# Binding a sheet edge on a PPC domain-containing protein

An exposed β-sheet edge asks several things of a binder at once. Its backbone offers hydrogen bonds with strict geometry, while the surrounding surface mixes nonpolar side chains with charges that are costly to remove from water. Our target, a PPC domain-containing protein, presents such a site. None of these binders was made or tested; all structures and binding effects are computed predictions.

Target sequence: MNMEAISGQFQCYPLRLHPGQEIYSSLLKFVRSNHLTSAFILTCVGSVTKAHLRMTNTEATKHYEGHFEIVSLVGTLSGGEKGHLHICLSNERGEVIGGHVMGDLIVYTTAEVMIGSCKISLSPDQWIQKQDMTN

Starting minibinder, 82 residues: GLSFDEQLEQLAALLDQYMADNATPDDPPNDPKNNPKARARVRRLAERALRVVDALARQGIDVTVIFPNQNTGERSEFRLRD

Co-folded model of the target and the binder:
Amino acid sequence: MNMEAISGQFQCYPLRLHPGQEIYSSLLKFVRSNHLTSAFILTCVGSVTKAHLRMTNTEATKHYEGHFEIVSLVGTLSGGEKGHLHICLSNERGEVIGGHVMGDLIVYTTAEVMIGSCKISLSPDQWIQKQDMTN
Amino acid sequence: GLSFDEQLEQLAALLDQYMADNATPDDPPNDPKNNPKARARVRRLAERALRVVDALARQGIDVTVIFPNQNTGERSEFRLRD
Repeated sequence: MNMEAISGQFQCYPLRLHPGQEIYSSLLKFVRSNHLTSAFILTCVGSVTKAHLRMTNTEATKHYEGHFEIVSLVGTLSGGEKGHLHICLSNERGEVIGGHVMGDLIVYTTAEVMIGSCKISLSPDQWIQKQDMTN
Repeated sequence: GLSFDEQLEQLAALLDQYMADNATPDDPPNDPKNNPKARARVRRLAERALRVVDALARQGIDVTVIFPNQNTGERSEFRLRD
């Protein structure tokens, strides 16, 4: 069912991560420190030296070391208690690896992340008015 | 209102300044002349973000980029408007 639009706010937060920082835990900490409740990754650029990934349809995980460009990092951070992230990395030869992020995404040079967060703001009067409009 | 390219230039400049303000000594040089890939990376971040959020703004969603100083917690804002 498609309800009439509720006035909403969408906020974007840039974050820079530095050499040696671990991306997964740093993103969760940023979300908690800024009191975000519905955070997700809008986009990310940067490079890593390490990644710990789980592959599709397997419980096995792999640890990668090298110099990788972040092709994509996507997923949810919610309120900072736990994330669900997937990553795609490329190496110097253009080979691509990816999977579910378990952790140990260690920044090589820097990583820049744009974190998105949605907020729905309703006053009691505004909430009542919107329900009346939909009925 | 501003065109997409005009908003992109504004956002990219603000992001570039934000990243410089939050740089550490371990970071590669920020200087665009000595590290042109860093500037291209920030512009790429800005463009990807703007393509999504510009669409939201056109649908009437209030879209704001919030720049919290990572040391002090002080904030500045950039609002997208149609």

The binder's first strand pairs with the backbone of target F10 and C12. Its first helix and the following loop run along target P14, R16 and H18, while its second helix lies across target L42 to V45 and E112 to M114. Each trial makes one replacement in the current lead, initially this design.

## The loop and the paired strand

Trial 1 is N30F, and predicted affinity for the target is greatly reduced. In this loop between the binder's helices, asparagine and phenylalanine both merely graze target R16, so the ring probably finds little to bury itself against. Elsewhere, binder D27 gains a salt bridge to target R16, but binder L15 loses target M114 and binder L45 loses target T43 and C44.

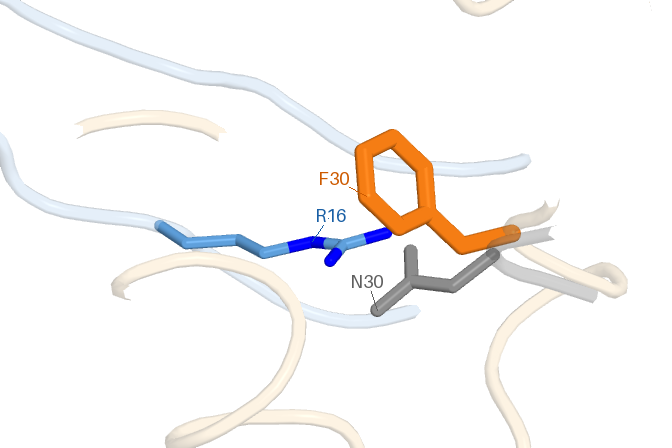
N30F beside target R16, with the old side chain in gray, the new one in orange and the target residue in blue. Only one of the repeated predictions is pictured each time, with dashes for its possible hydrogen bonds; the text goes by what most predictions agree on, which may be fewer bonds.

Trial 2 places V65L in the current lead, where it seems strongly unfavorable to modelled binding. Valine in the first strand rests on target C12; leucine reaches target F10 as well. The pose shifts, however, and binder Y18, M19 and N22 lose their hydrogen bonds to the target. I suspect the extra bulk cannot fit without displacing the first helix.

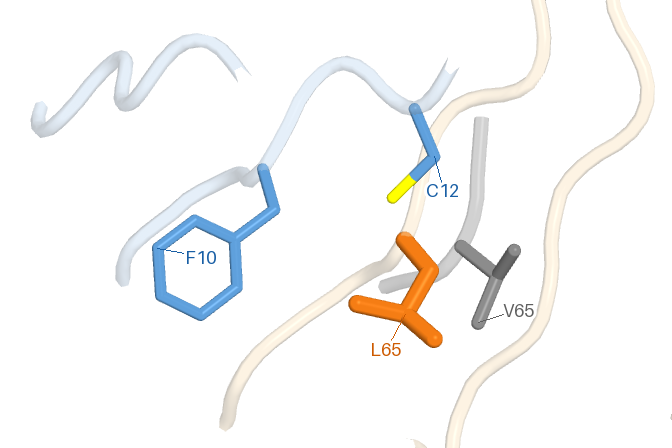
V65L with target F10 and C12, the old binder laid onto the new pose.

## The second helix and the strands

Trial 3 compares L45Q with the current lead, and the predicted advantage goes to the lead by a wide margin. From the second helix, leucine nestles among target T43, C44, V45, E112, V113 and M114. With glutamine, the binder cannot be placed reliably. Burying a polar amide here is probably costly, though there are no new contacts to inspect.

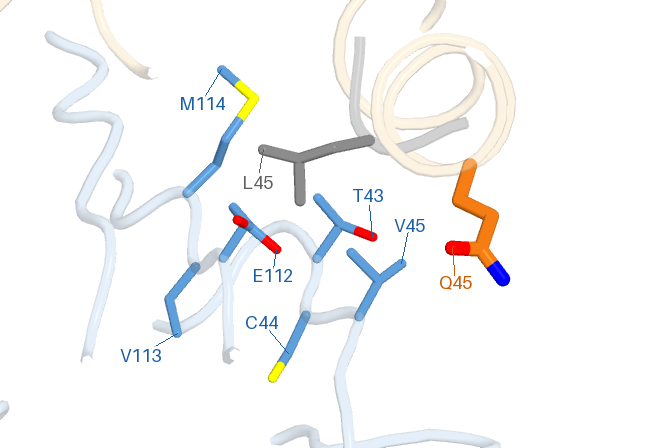
L45Q with target T43 to V45 and E112 to M114.

Carrying R75Y in trial 4, the binder is expected to interact far more weakly than the current lead does. Arginine in the second strand only brushes target Y13 and N34, and tyrosine keeps no consistent contact. There are distant changes, including binder V53 leaving target F10, but the local contacts do not explain so large a penalty.

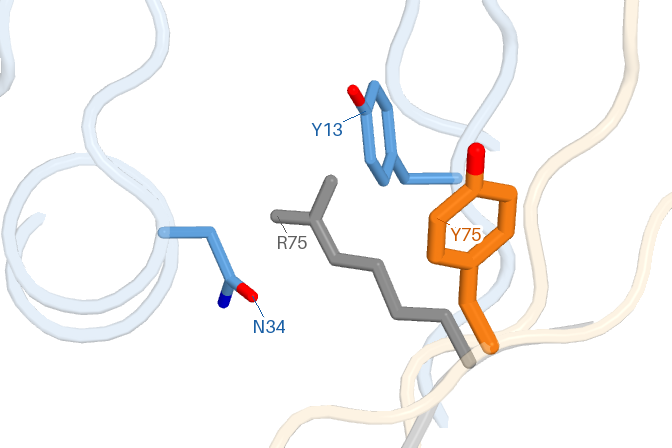
R75Y with target Y13 and N34.

In trial 5, the I66M variant's engagement with the target is predicted to fade. Like isoleucine, methionine lies against target Q11 and Y13 and keeps the backbone pairing with target C12. Farther along, binder P68 loses target F30, and binder Q70 loses target L15 and R16. Isoleucine is β-branched and favors extended backbones, so it may hold the first strand more firmly.

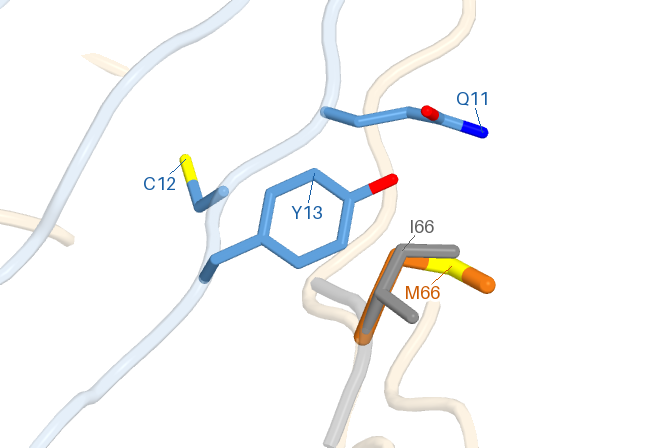
I66M with target Q11, C12 and Y13.

The L45M replacement of trial 6 sharply decreases the binder's computed affinity. Methionine retains much of leucine's footprint but misses target C44 and M114, and some distant packing also lapses. Being nonpolar is evidently not enough: this patch seems to prefer leucine's branched shape.

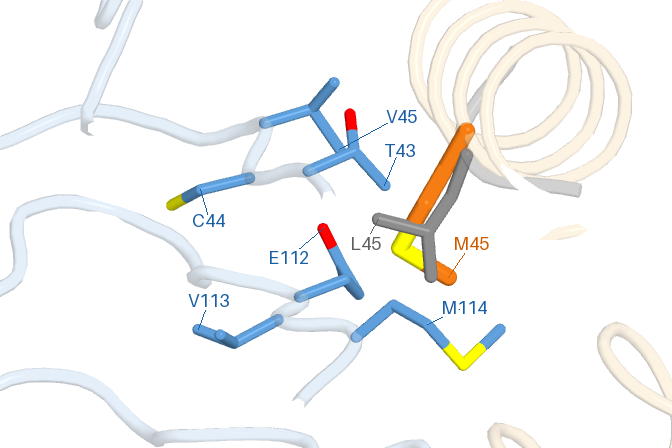
L45M with target T43 to V45 and E112 to M114.

After R75Q in trial 7, predicted affinity is reduced. Glutamine gives up arginine's glancing contacts with target Y13 and N34, and the other contacts stay as they were. It costs less than tyrosine did, for reasons the interface does not reveal.

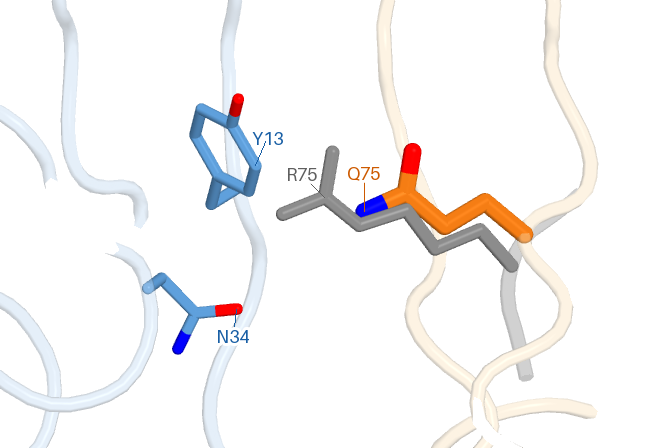
R75Q with target Y13 and N34.

Trial 8 introduces R75W, which appears highly unfavorable to modelled binding. Tryptophan finds no lasting contact where arginine skimmed target Y13 and N34, while binder Q70 lets go of target L15 and R16. Both aromatics fare worse than glutamine, suggesting that this peripheral position suits a flexible polar chain.

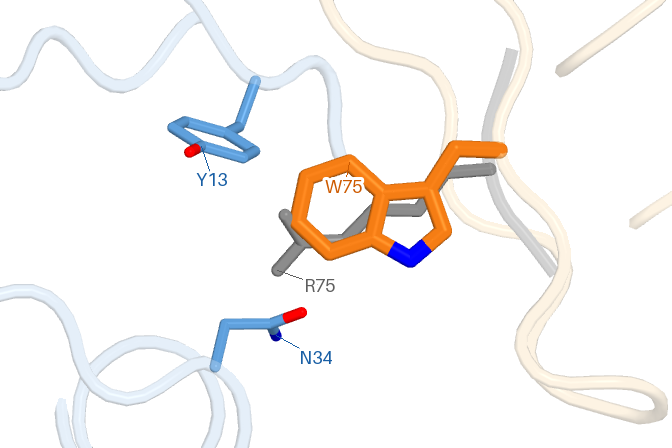
R75W with target Y13 and N34.

Trial 9 sets L45E against the current lead, and computed binding heavily favors the lead. As with glutamine, no trustworthy arrangement of the complex emerges. In leucine's place, a carboxylate would presumably have to shed water next to target E112, itself an acid.

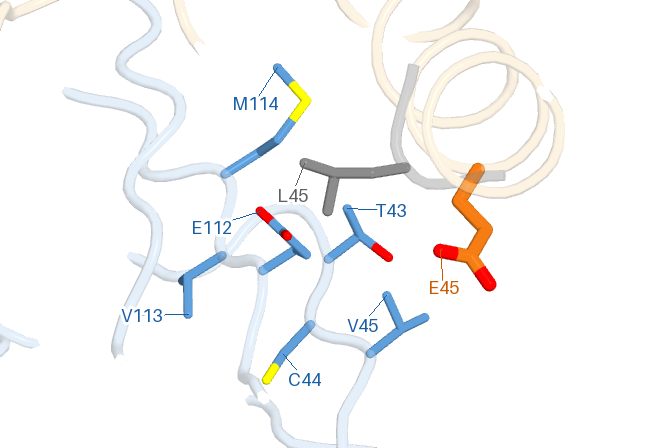
L45E with target T43 to V45 and E112 to M114.

## The polar rim and the sheet edge

With D27T in trial 10, the binder forms a much weaker predicted interaction than the current lead. Threonine preserves this loop position's hydrogen bond and packing with target H18, but loses target T110. Its neighbors, binder D26 and P28, come away from target P19 and T109, respectively. Aspartate's charge or shape may help seat the whole loop.

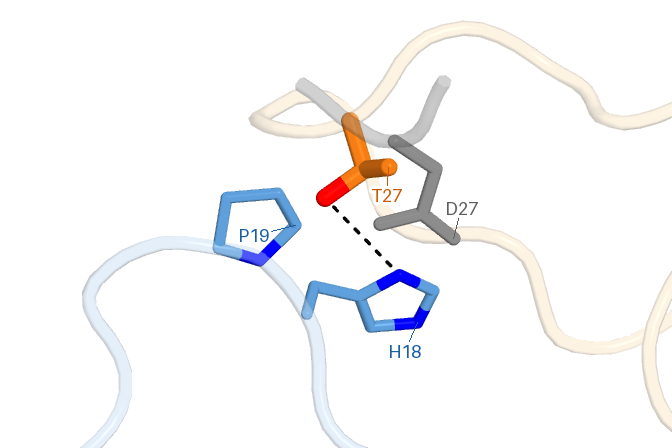
D27T with target H18 and P19, the old binder laid onto the new pose.

In trial 11, the R48Q variant's modelled engagement likely weakens. Arginine in the second helix leans on target T43; glutamine does too, and adds a hydrogen bond to it. Binder D27 also gains a salt bridge to target R16. These contacts do not account for the decline, and a new hydrogen bond need not be a net gain over one made to water.

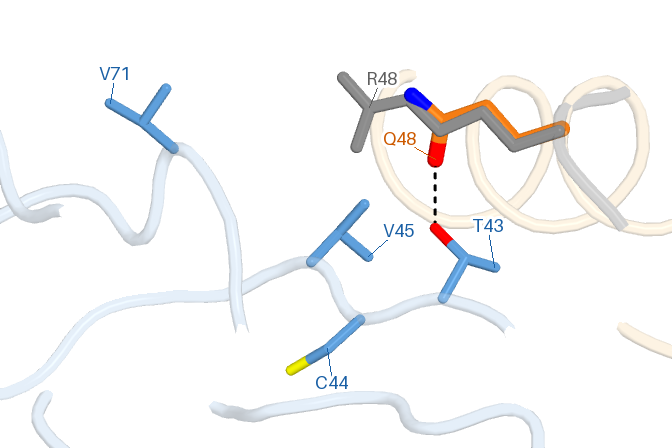
R48Q with target T43, C44, V45 and V71.

Trial 12, I66S, lowers the binder's predicted affinity. Serine keeps the backbone pairing with target C12 and still touches target Y13, but loses isoleucine's packing against target Q11. Binder Q70 again leaves target L15. Less nonpolar surface and a weaker preference for strand geometry could both contribute.

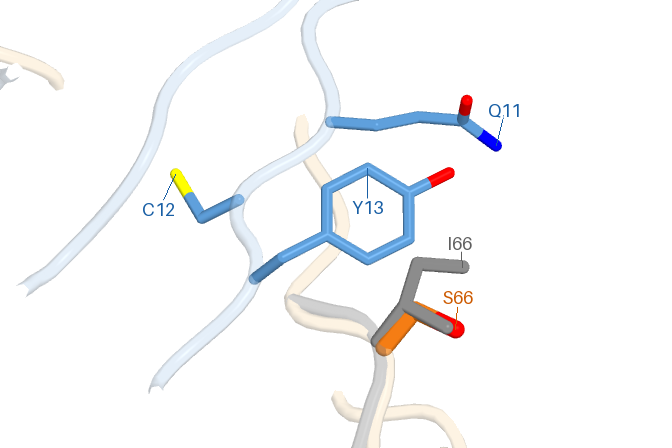
I66S with target Q11, C12 and Y13.

Computed affinity after I66E, in trial 13, is greatly reduced. Glutamate retains target C12 and Y13 and exchanges packing for a hydrogen bond at target Q11, while binder R41 loses its salt bridge to target E112. Every replacement tried here removes β-branching; partly burying a charge may explain this one's added cost.

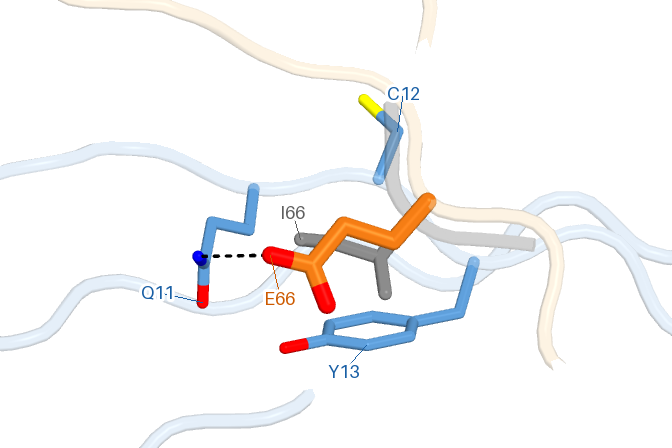
I66E with target Q11, C12 and Y13.

## The start of the second helix and the end of the paired strand

In trial 14, V42T seems favorable to predicted binding, and it is carried forward as the current lead. Valine in the second helix just reaches target R16, whereas threonine lightly meets target E112. Binder D27 gains a salt bridge to target R16, and binder R41 trades its hydrogen bond to target T110 for packing against target T110 and E112. Threonine keeps valine's shape while adding a hydroxyl, which plausibly suits these charged surroundings. The salt bridge alone is no guarantee, since it also appeared with N30F and R48Q.

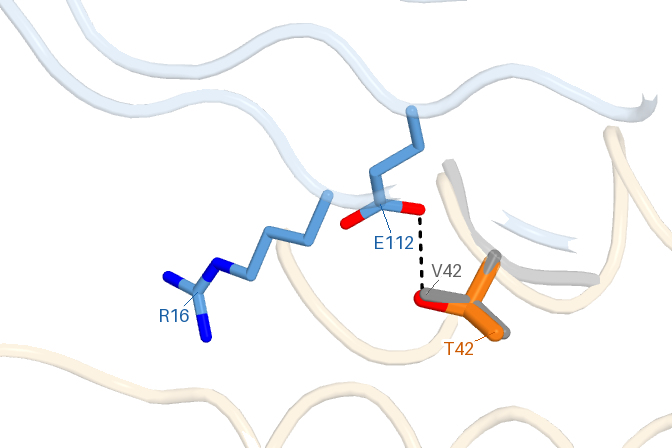
V42T with target R16 and E112.

Trial 15 compares R44Q with the current lead, and predicted binding is about tied. Binder R44 formed a salt bridge with target E69 in the starting design, but in this lead it only grazes target V45. Glutamine settles against that valine without evident benefit, so arginine stays.

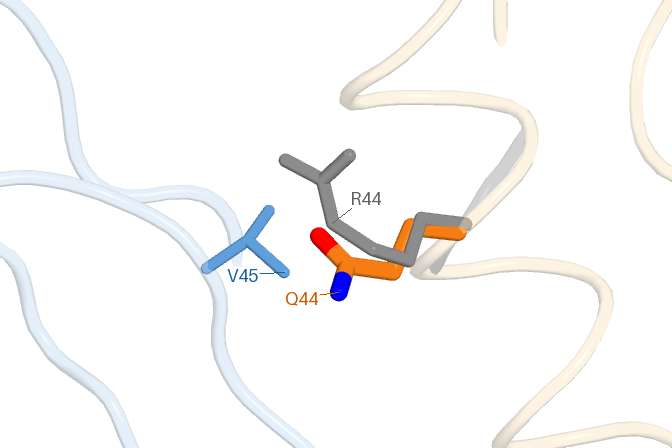
R44Q with target V45.

Carrying P68I in trial 16, the binder is predicted to interact more strongly than the current lead, and the replacement is kept. Proline at the end of the first strand touches target Y13 and F30; isoleucine touches target Y13 and N34. Binder Y18 gains target L15, although hydrogen bonds from binder D62 to target G8 and from binder R75 to target N34 disappear. Isoleucine restores a backbone NH and adds β-branching, so a more regular strand is a reasonable explanation.

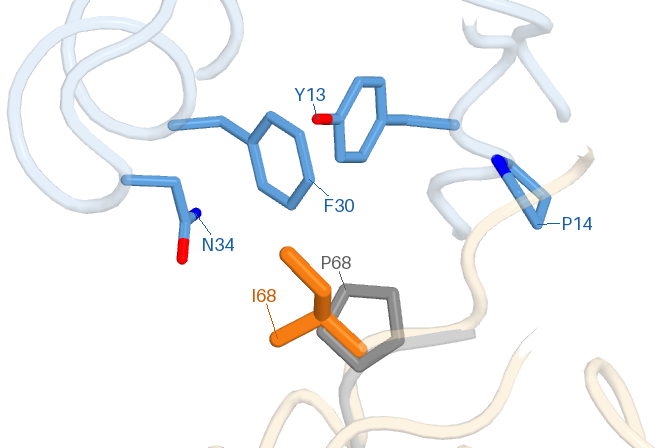
P68I with target Y13, P14, F30 and N34.

## The whole interface

The best design overall is V42T+P68I, predicted to bind far better than the starting design.

Final sequence: GLSFDEQLEQLAALLDQYMADNATPDDPPNDPKNNPKARARTRRLAERALRVVDALARQGIDVTVIFINQNTGERSEFRLRD

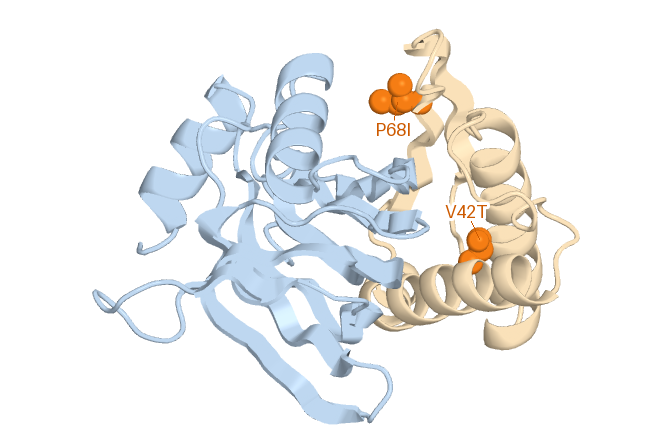
The final complex, with the target in pale blue, the binder in pale orange and the V42T+P68I side chains as orange spheres.

In this confidently modelled interface, binder T42 hydrogen-bonds to target E112, binder R41 forms a salt bridge with the same glutamate, and binder D27 and D31 pair with target R16. Binder D62, T64 and I66 extend the target's sheet, while binder Y18, M19 and N22 fasten the first helix through hydrogen bonds.

On the binder, the predictions favor leucine at 45 against the sheet face, compact valine at 65, and β-branched, nonpolar isoleucine at 66 and 68. Near the target's charges they favor aspartate at 27 and threonine at 42. They also favor keeping arginine at 48 and 75, for reasons the contacts leave unclear, whereas 44 tolerates glutamine. They argue against polar or unbranched replacements at 45 and 66, extra bulk at 65, and aromatic rings at the peripheral positions 30 and 75.